# Fitting a minibinder to a Streptomyces transcriptional regulator

The binder covered a surface of helices, strands and loops on a Streptomyces transcriptional regulator, a patch rich in arginine but also bearing acidic and hydrophobic side chains. All structures and binding changes below were computed, and none was confirmed by measurement.

Target sequence: MAQRRHDPNVCGVTAAIAVIEGKWKTTLLWQLESGPHRPAELRRRVPGLTEKVLTQALREMEADGLVDRRVYDVLPLKTEYSLTPFGRDLAEALSPLSDWGHRRLDRLAHDAADTREATAS

Starting binder: SSEVIRKAEYYYDKIKEMIRREMDPEIIDGYIDYHHLLVMEAAELGEDIERIKGMGDEIFELAEELEERLARQ

The starting binder, which the predictions could not place reliably on the target, served as the initial running best. Each mutant was made from the running best and compared with it. Residues belong to the binder unless marked as the target's.

## Mutant 1

Changing Asp33 to Met and Met55 to Ser seemed to hurt predicted binding. These positions lay in the second and third helices, respectively. Neither design docked convincingly, so no contact could explain the decline. Both mutations were dropped.

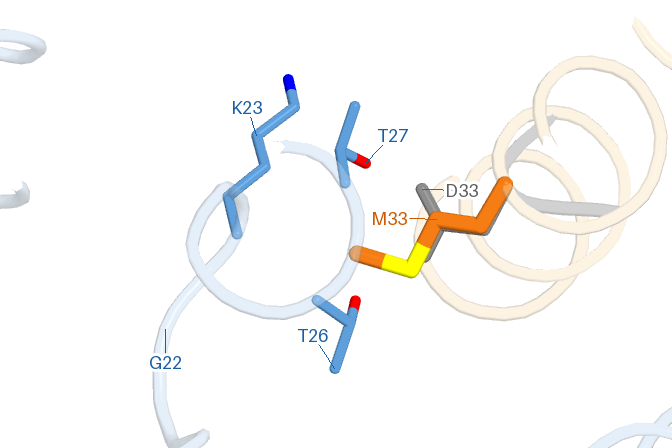
Asp33 to Met near target Lys23 and Thr26, with the old binder overlaid on the new pose (old side chain gray, new orange, target residues blue). Each close-up shows one of several predicted models, with close polar atoms joined by dashes; the discussion ignores those that don't recur across predictions.

## Mutant 2

Computationally, the binder carrying Glu44 to Thr and Phe60 to Glu bound less well than the running best. The second helix lost a charge and the third an aromatic ring, but the binding geometry remained too uncertain to interpret. The starting design stayed.

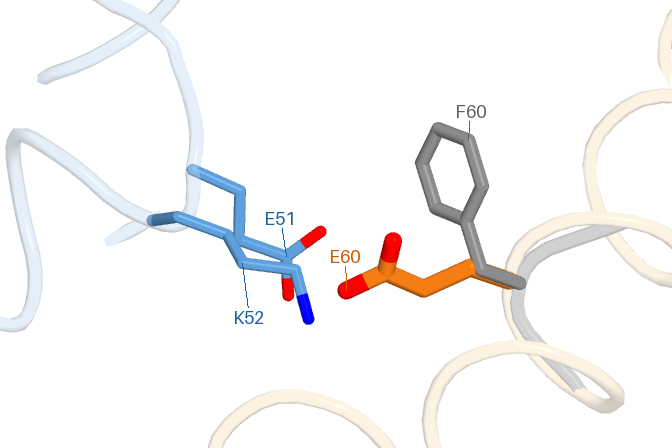
Phe60 to Glu near target Glu51 and Lys52, with the old binder overlaid on the new pose.

## Mutant 3

The combination of Ile27 to Glu, Gly30 to Ala, Leu45 to Gln and Glu50 to Asp was classed as enhancing predicted affinity. A credible pose emerged, although only Ala30 among the new residues reached the target, grazing its loop residues Arg38, Pro76 and Leu77. Alanine favors helices more than glycine does and may have steadied the second helix, but no mutation was isolated. All four were carried forward.

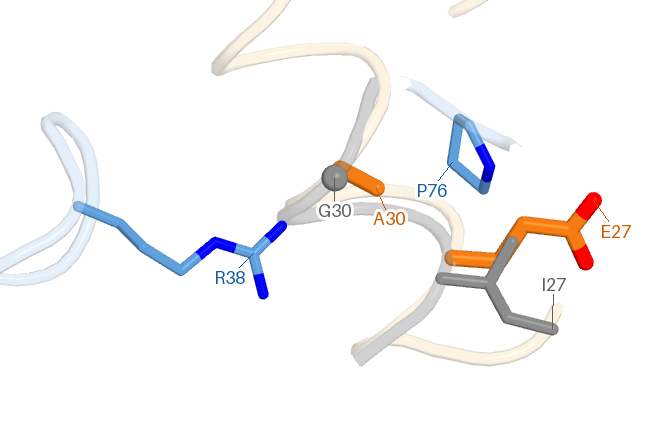
Gly30 to Ala and Ile27 to Glu, with target Arg38 and Pro76.

## Mutant 4

The Asp33 to Phe variant looked like a far worse binder in the predictions. Asp33 had formed a salt bridge with target Arg38, rested against target Pro39 and hydrogen-bonded to the backbone of target Ala40. With Phe, the binder no longer had a reliable placement. A short carboxylate can pair with arginine while accepting a backbone hydrogen bond, and losing both roles probably explained the result. Asp33 stayed.

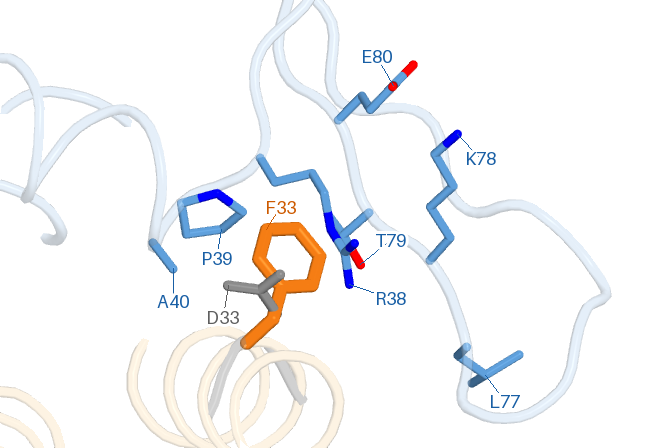
Asp33 to Phe, overlaid on the earlier pose, with target Arg38, Pro39 and Ala40.

## Mutant 5

When Asp33 to Phe, His36 to Lys, Val39 to Lys and Phe60 to Gln were introduced, modelled binding declined sharply. His36 had hydrogen-bonded to target Glu51 and Tyr81, Val39 had leaned on target Thr55, and Phe60 had lain against target Arg43 and Arg44. The mutant had no dependable pose and was discarded. Because Phe33 alone had been so damaging, the other mutations could not be judged.

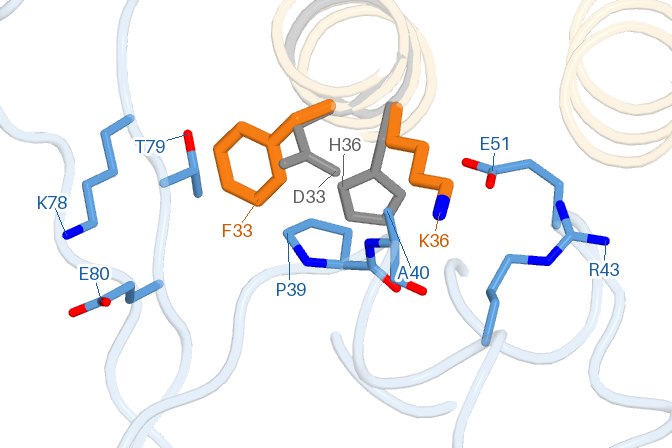
Asp33 to Phe and His36 to Lys, overlaid on the earlier pose, with target Pro39, Ala40 and Glu51.

## Mutant 6

Together, Glu26 to Asn, Tyr34 to His, Met40 to Gln and Glu64 to Leu seemed to leave predicted binding about level. Gln40 kept methionine's contacts with target Thr55 and Arg59 but exchanged packing on target Leu58 for a hydrogen bond to target Tyr81. His34 kept tyrosine's contact with target Leu77, adding a hydrogen bond to its backbone and contact with target Pro76. Positions 26 and 64 lost touch with the target. Gains and losses may have cancelled, and nothing was adopted.

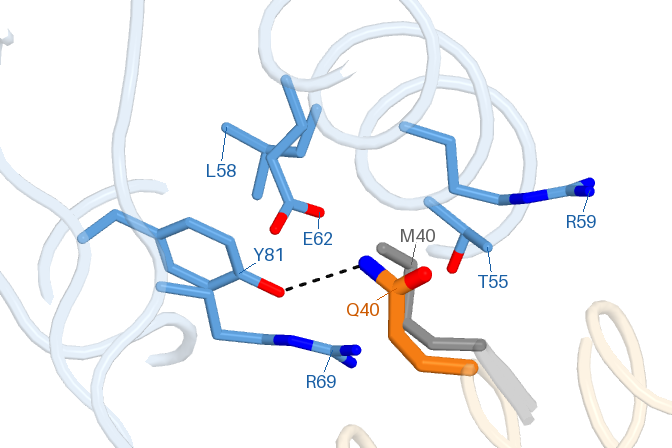
Met40 to Gln, with target Thr55, Leu58, Arg59 and Tyr81.

## Mutant 7

Computationally, the binder carrying Glu26 to Asp bound comparably to the running best. Both acids merely brushed target Arg38, which suggested that side-chain length mattered little here. Glu26 stayed.

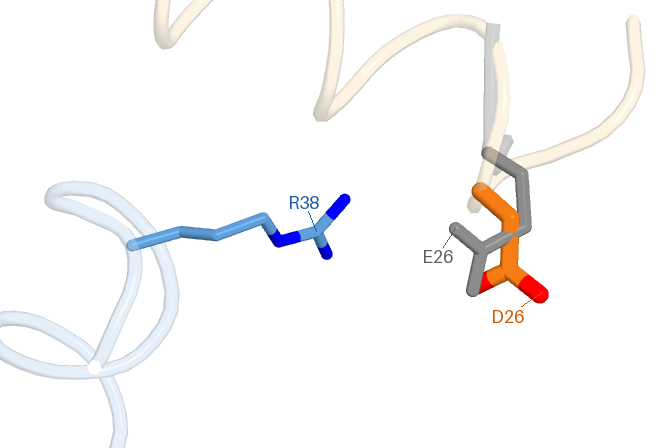
Glu26 to Asp, with target Arg38.

## Mutant 8

Val39 to Leu was classed as raising predicted affinity. Valine had touched target Thr55, whereas leucine packed against target Glu51, which His36 stopped packing against. Leucine's longer reach or greater helix preference may have helped in this background, though the contacts gave no clear reason. Leu39 was carried forward.

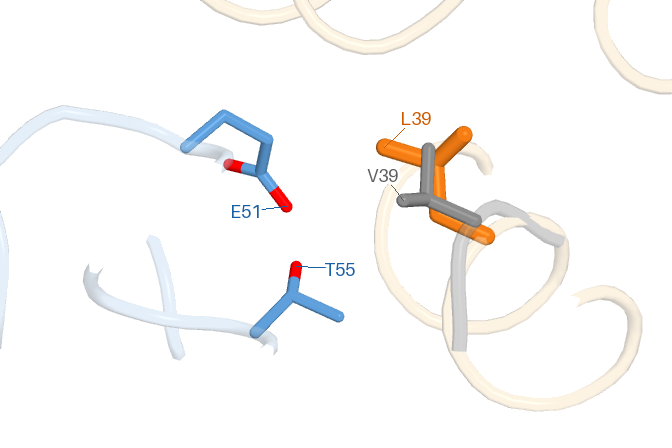
Val39 to Leu, with target Glu51 and Thr55.

## Mutant 9

The variant with Asp33 to Gln, Leu39 to Ile, Glu41 to Asp and Glu67 to Gly looked like a much weaker binder in the model. It could not be placed with confidence and was rejected. Glu41 and Glu67 had made only glancing contacts, and Leu39 to Ile was a conservative mutation. Suspicion fell on neutral Gln33, which could not replace the salt bridge to target Arg38, but it was not tested alone.

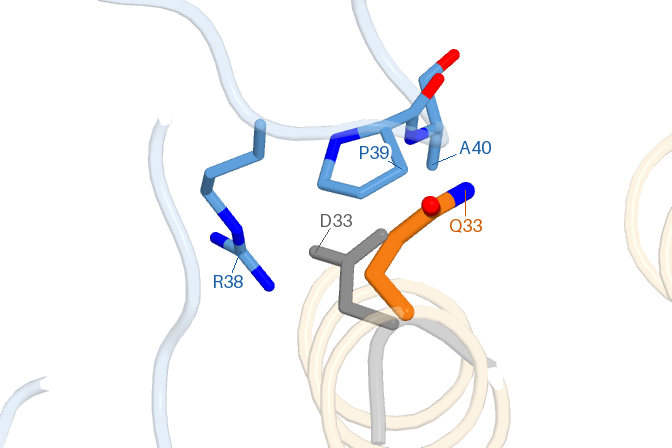
Asp33 to Gln, overlaid on the earlier pose, with target Arg38, Pro39 and Ala40.

## Mutant 10

When Glu44 to Arg was introduced, predicted binding declined. Glu44 had paired with target Arg69 despite lying close to target Glu62, a like charge. The new arginine only skimmed target Arg59, and Met40 lost its packing on target Arg69. A positive charge probably sat poorly between these two target arginines. Glu44 stayed.

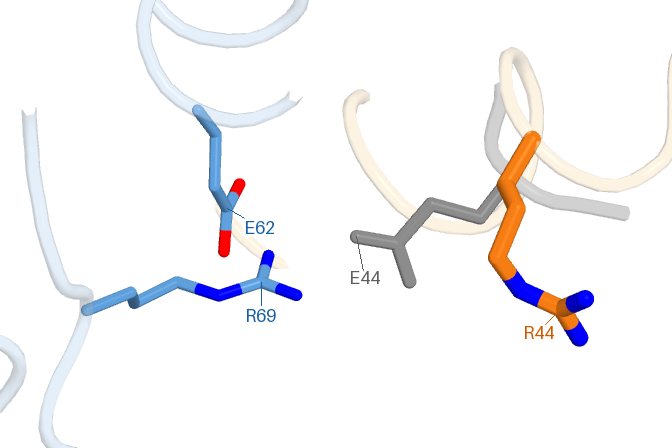
Glu44 to Arg, with target Glu62 and Arg69.

## Mutant 11

The Met40 to Glu mutation seemed to hurt computed binding. Methionine had packed against target Thr55, Arg59 and Arg69. Glutamate instead made a salt bridge to target Arg69 and a hydrogen bond to target Tyr81, but approached target Glu62. Elsewhere, Glu26 lost a salt bridge to target Arg38. Since neutral Gln40 had been tolerated in mutant 6, repulsion and the cost of burying a charge were plausible causes. Met40 stayed.

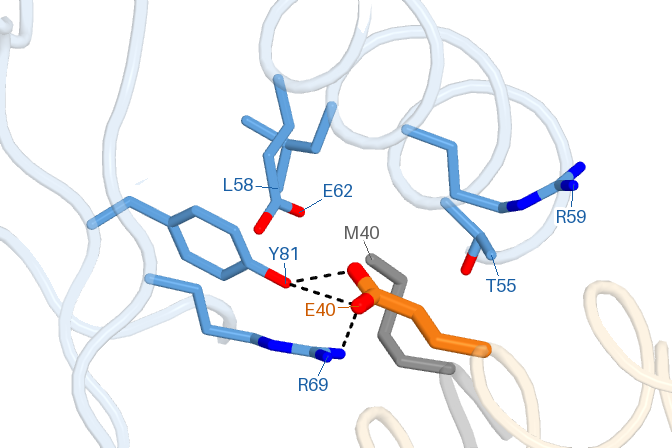
Met40 to Glu, with target Thr55, Arg59, Glu62, Arg69 and Tyr81.

## Mutant 12

Computationally, the binder carrying Lys53 to Ala bound far better than the running best. Both side chains, on the third helix, packed against target Lys52. With alanine, Asp50 gained a salt bridge to that lysine and Leu39 reached target Thr55. Removing a long, positive neighbor probably relieved repulsion and freed target Lys52 to pair with the acid. Ala53 was carried forward.

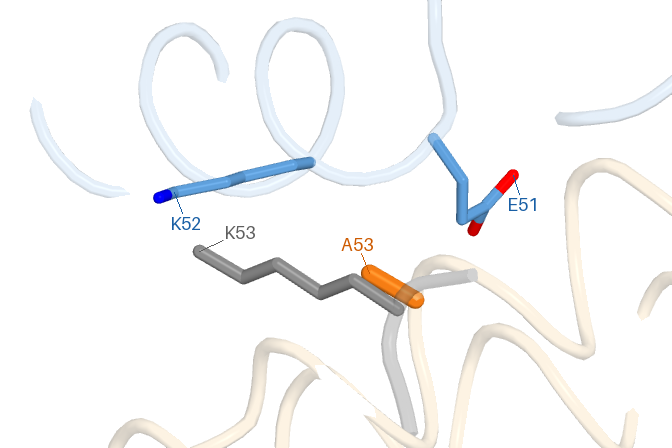
Lys53 to Ala, with target Glu51 and Lys52.

## Mutant 13

The set Tyr31 to Val, Glu44 to Ser, Gly56 to Asn and Glu64 to Asp was classed as roughly neutral for predicted affinity. Val31 gave up tyrosine's contact with target Pro76, and Ser44 lost both the salt bridge to target Arg69 and the repulsion from target Glu62. Asn56 packed against target Glu51, while Asp64 preserved the salt bridge to target Arg44. The charge pair at binder position 44 thus appeared dispensable, at least in this combination. The running best was unchanged.

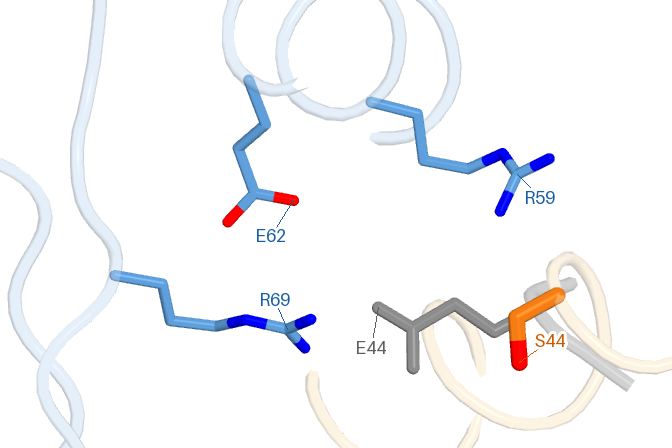
Glu44 to Ser, with target Arg59, Glu62 and Arg69.

## Mutant 14

The variant with Leu39 to Val and Glu41 to Asn looked like a better binder in the predictions. Valine, like leucine, now touched target Glu51 and Thr55. Asn41 lightly met target Arg69, where Glu41 had held no consistent contact. His36 also regained packing on target Glu51, and Ile49 reached target Thr55. This reversed mutant 8's mutation, so either Asn41 supplied the gain or the preference at position 39 depended on neighbors such as Ala53. Both mutations were kept.

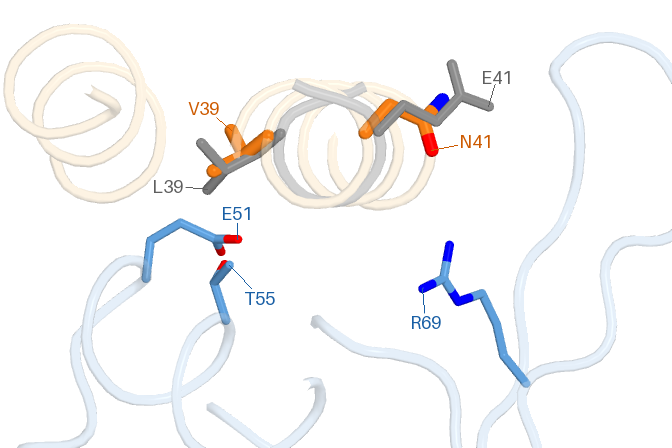
Leu39 to Val and Glu41 to Asn, with target Glu51, Thr55 and Arg69.

## Mutant 15

When Asp33 to Trp, His36 to Ala, Asp57 to Glu and Phe60 to Gln were introduced, predicted binding fell steeply. Asp57 had formed a salt bridge with target Arg43 and a hydrogen bond to the backbone of target Glu51. Altering it along with the three other well-connected residues left no trustworthy pose. Losing Asp33 may have been enough, and the mutant was discarded.

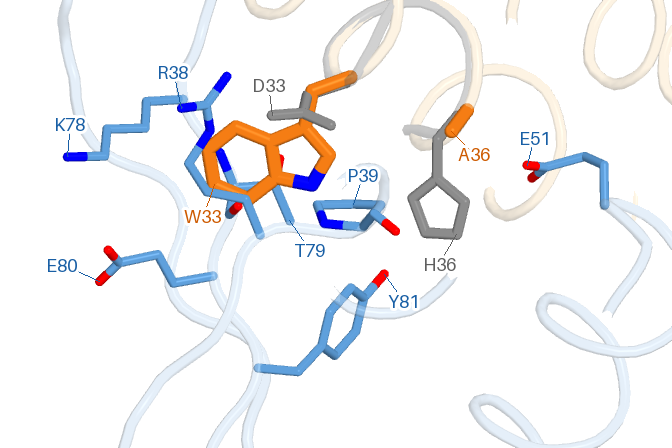
Asp33 to Trp and His36 to Ala, overlaid on the earlier pose, with target Arg38, Pro39, Glu51 and Tyr81.

## Mutant 16

Combining Asp29 to Gln, Tyr34 to Phe, Leu37 to Glu and Val39 to Tyr seemed to hurt modelled binding severely. Gln29 reduced a salt bridge with target Arg44 to a hydrogen bond, and Phe34 lost contact with target Pro76. Glu37 gained polar bonds to target Arg69 and Thr79 but put a charge against hydrophobic target Val71 and Leu77. Bulky Tyr39 shifted from target Glu51 to target Lys52. Although unmutated, Asp33 lost its hydrogen bond to the backbone of target Ala40, suggesting a displaced second helix. No single cause was isolated, and none of the mutations was kept.

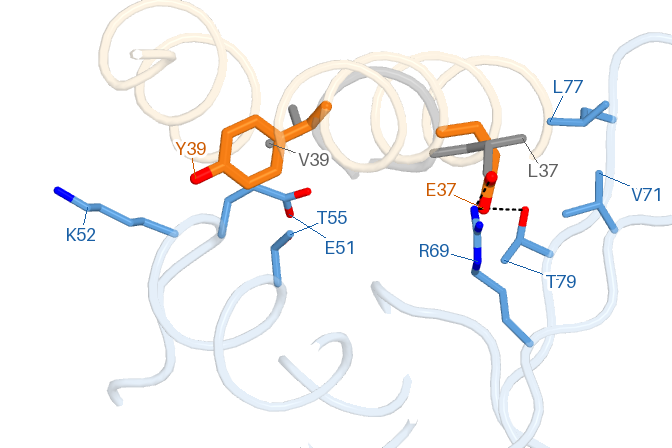
Leu37 to Glu and Val39 to Tyr, with target Lys52, Thr55, Arg69, Val71 and Leu77.

## What this target wants from a binder

Mutant 14 was the best design overall, with a confidently modelled interface and far better predicted binding than the start. It carried Ile27 to Glu, Gly30 to Ala, Glu41 to Asn, Leu45 to Gln, Glu50 to Asp and Lys53 to Ala.

Final binder: SSEVIRKAEYYYDKIKEMIRREMDPEEIDAYIDYHHLLVMNAAEQGEDIDRIAGMGDEIFELAEELEERLARQ

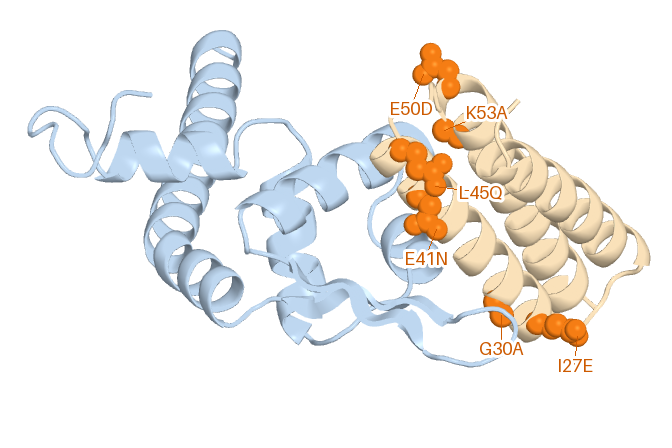
The final complex, with the target pale blue, the binder pale orange and side chains differing from the start as orange spheres.

The predictions favored, most clearly, aspartate at position 33, bridging target Arg38 and the backbone of target Ala40, and small, uncharged alanine at 53, leaving target Lys52 to Asp50. They also favored a neutral side chain such as methionine at 40 and a modest aliphatic one, valine or leucine, at 39.

Other modelled contacts were never tested singly: His36 hydrogen-bonding to target Glu51 and Tyr81, the acids Asp29, Asp57 and Glu64 and the ring of Phe60 engaging target Arg43 and Arg44, and Tyr34 and Leu37 covering target Leu77.

The predictions argued against replacing Asp33, putting an acid at 40, or placing a positive charge at 44 or 53. They favored acids facing this target's basic residues, provided those acids did not displace hydrophobic packing.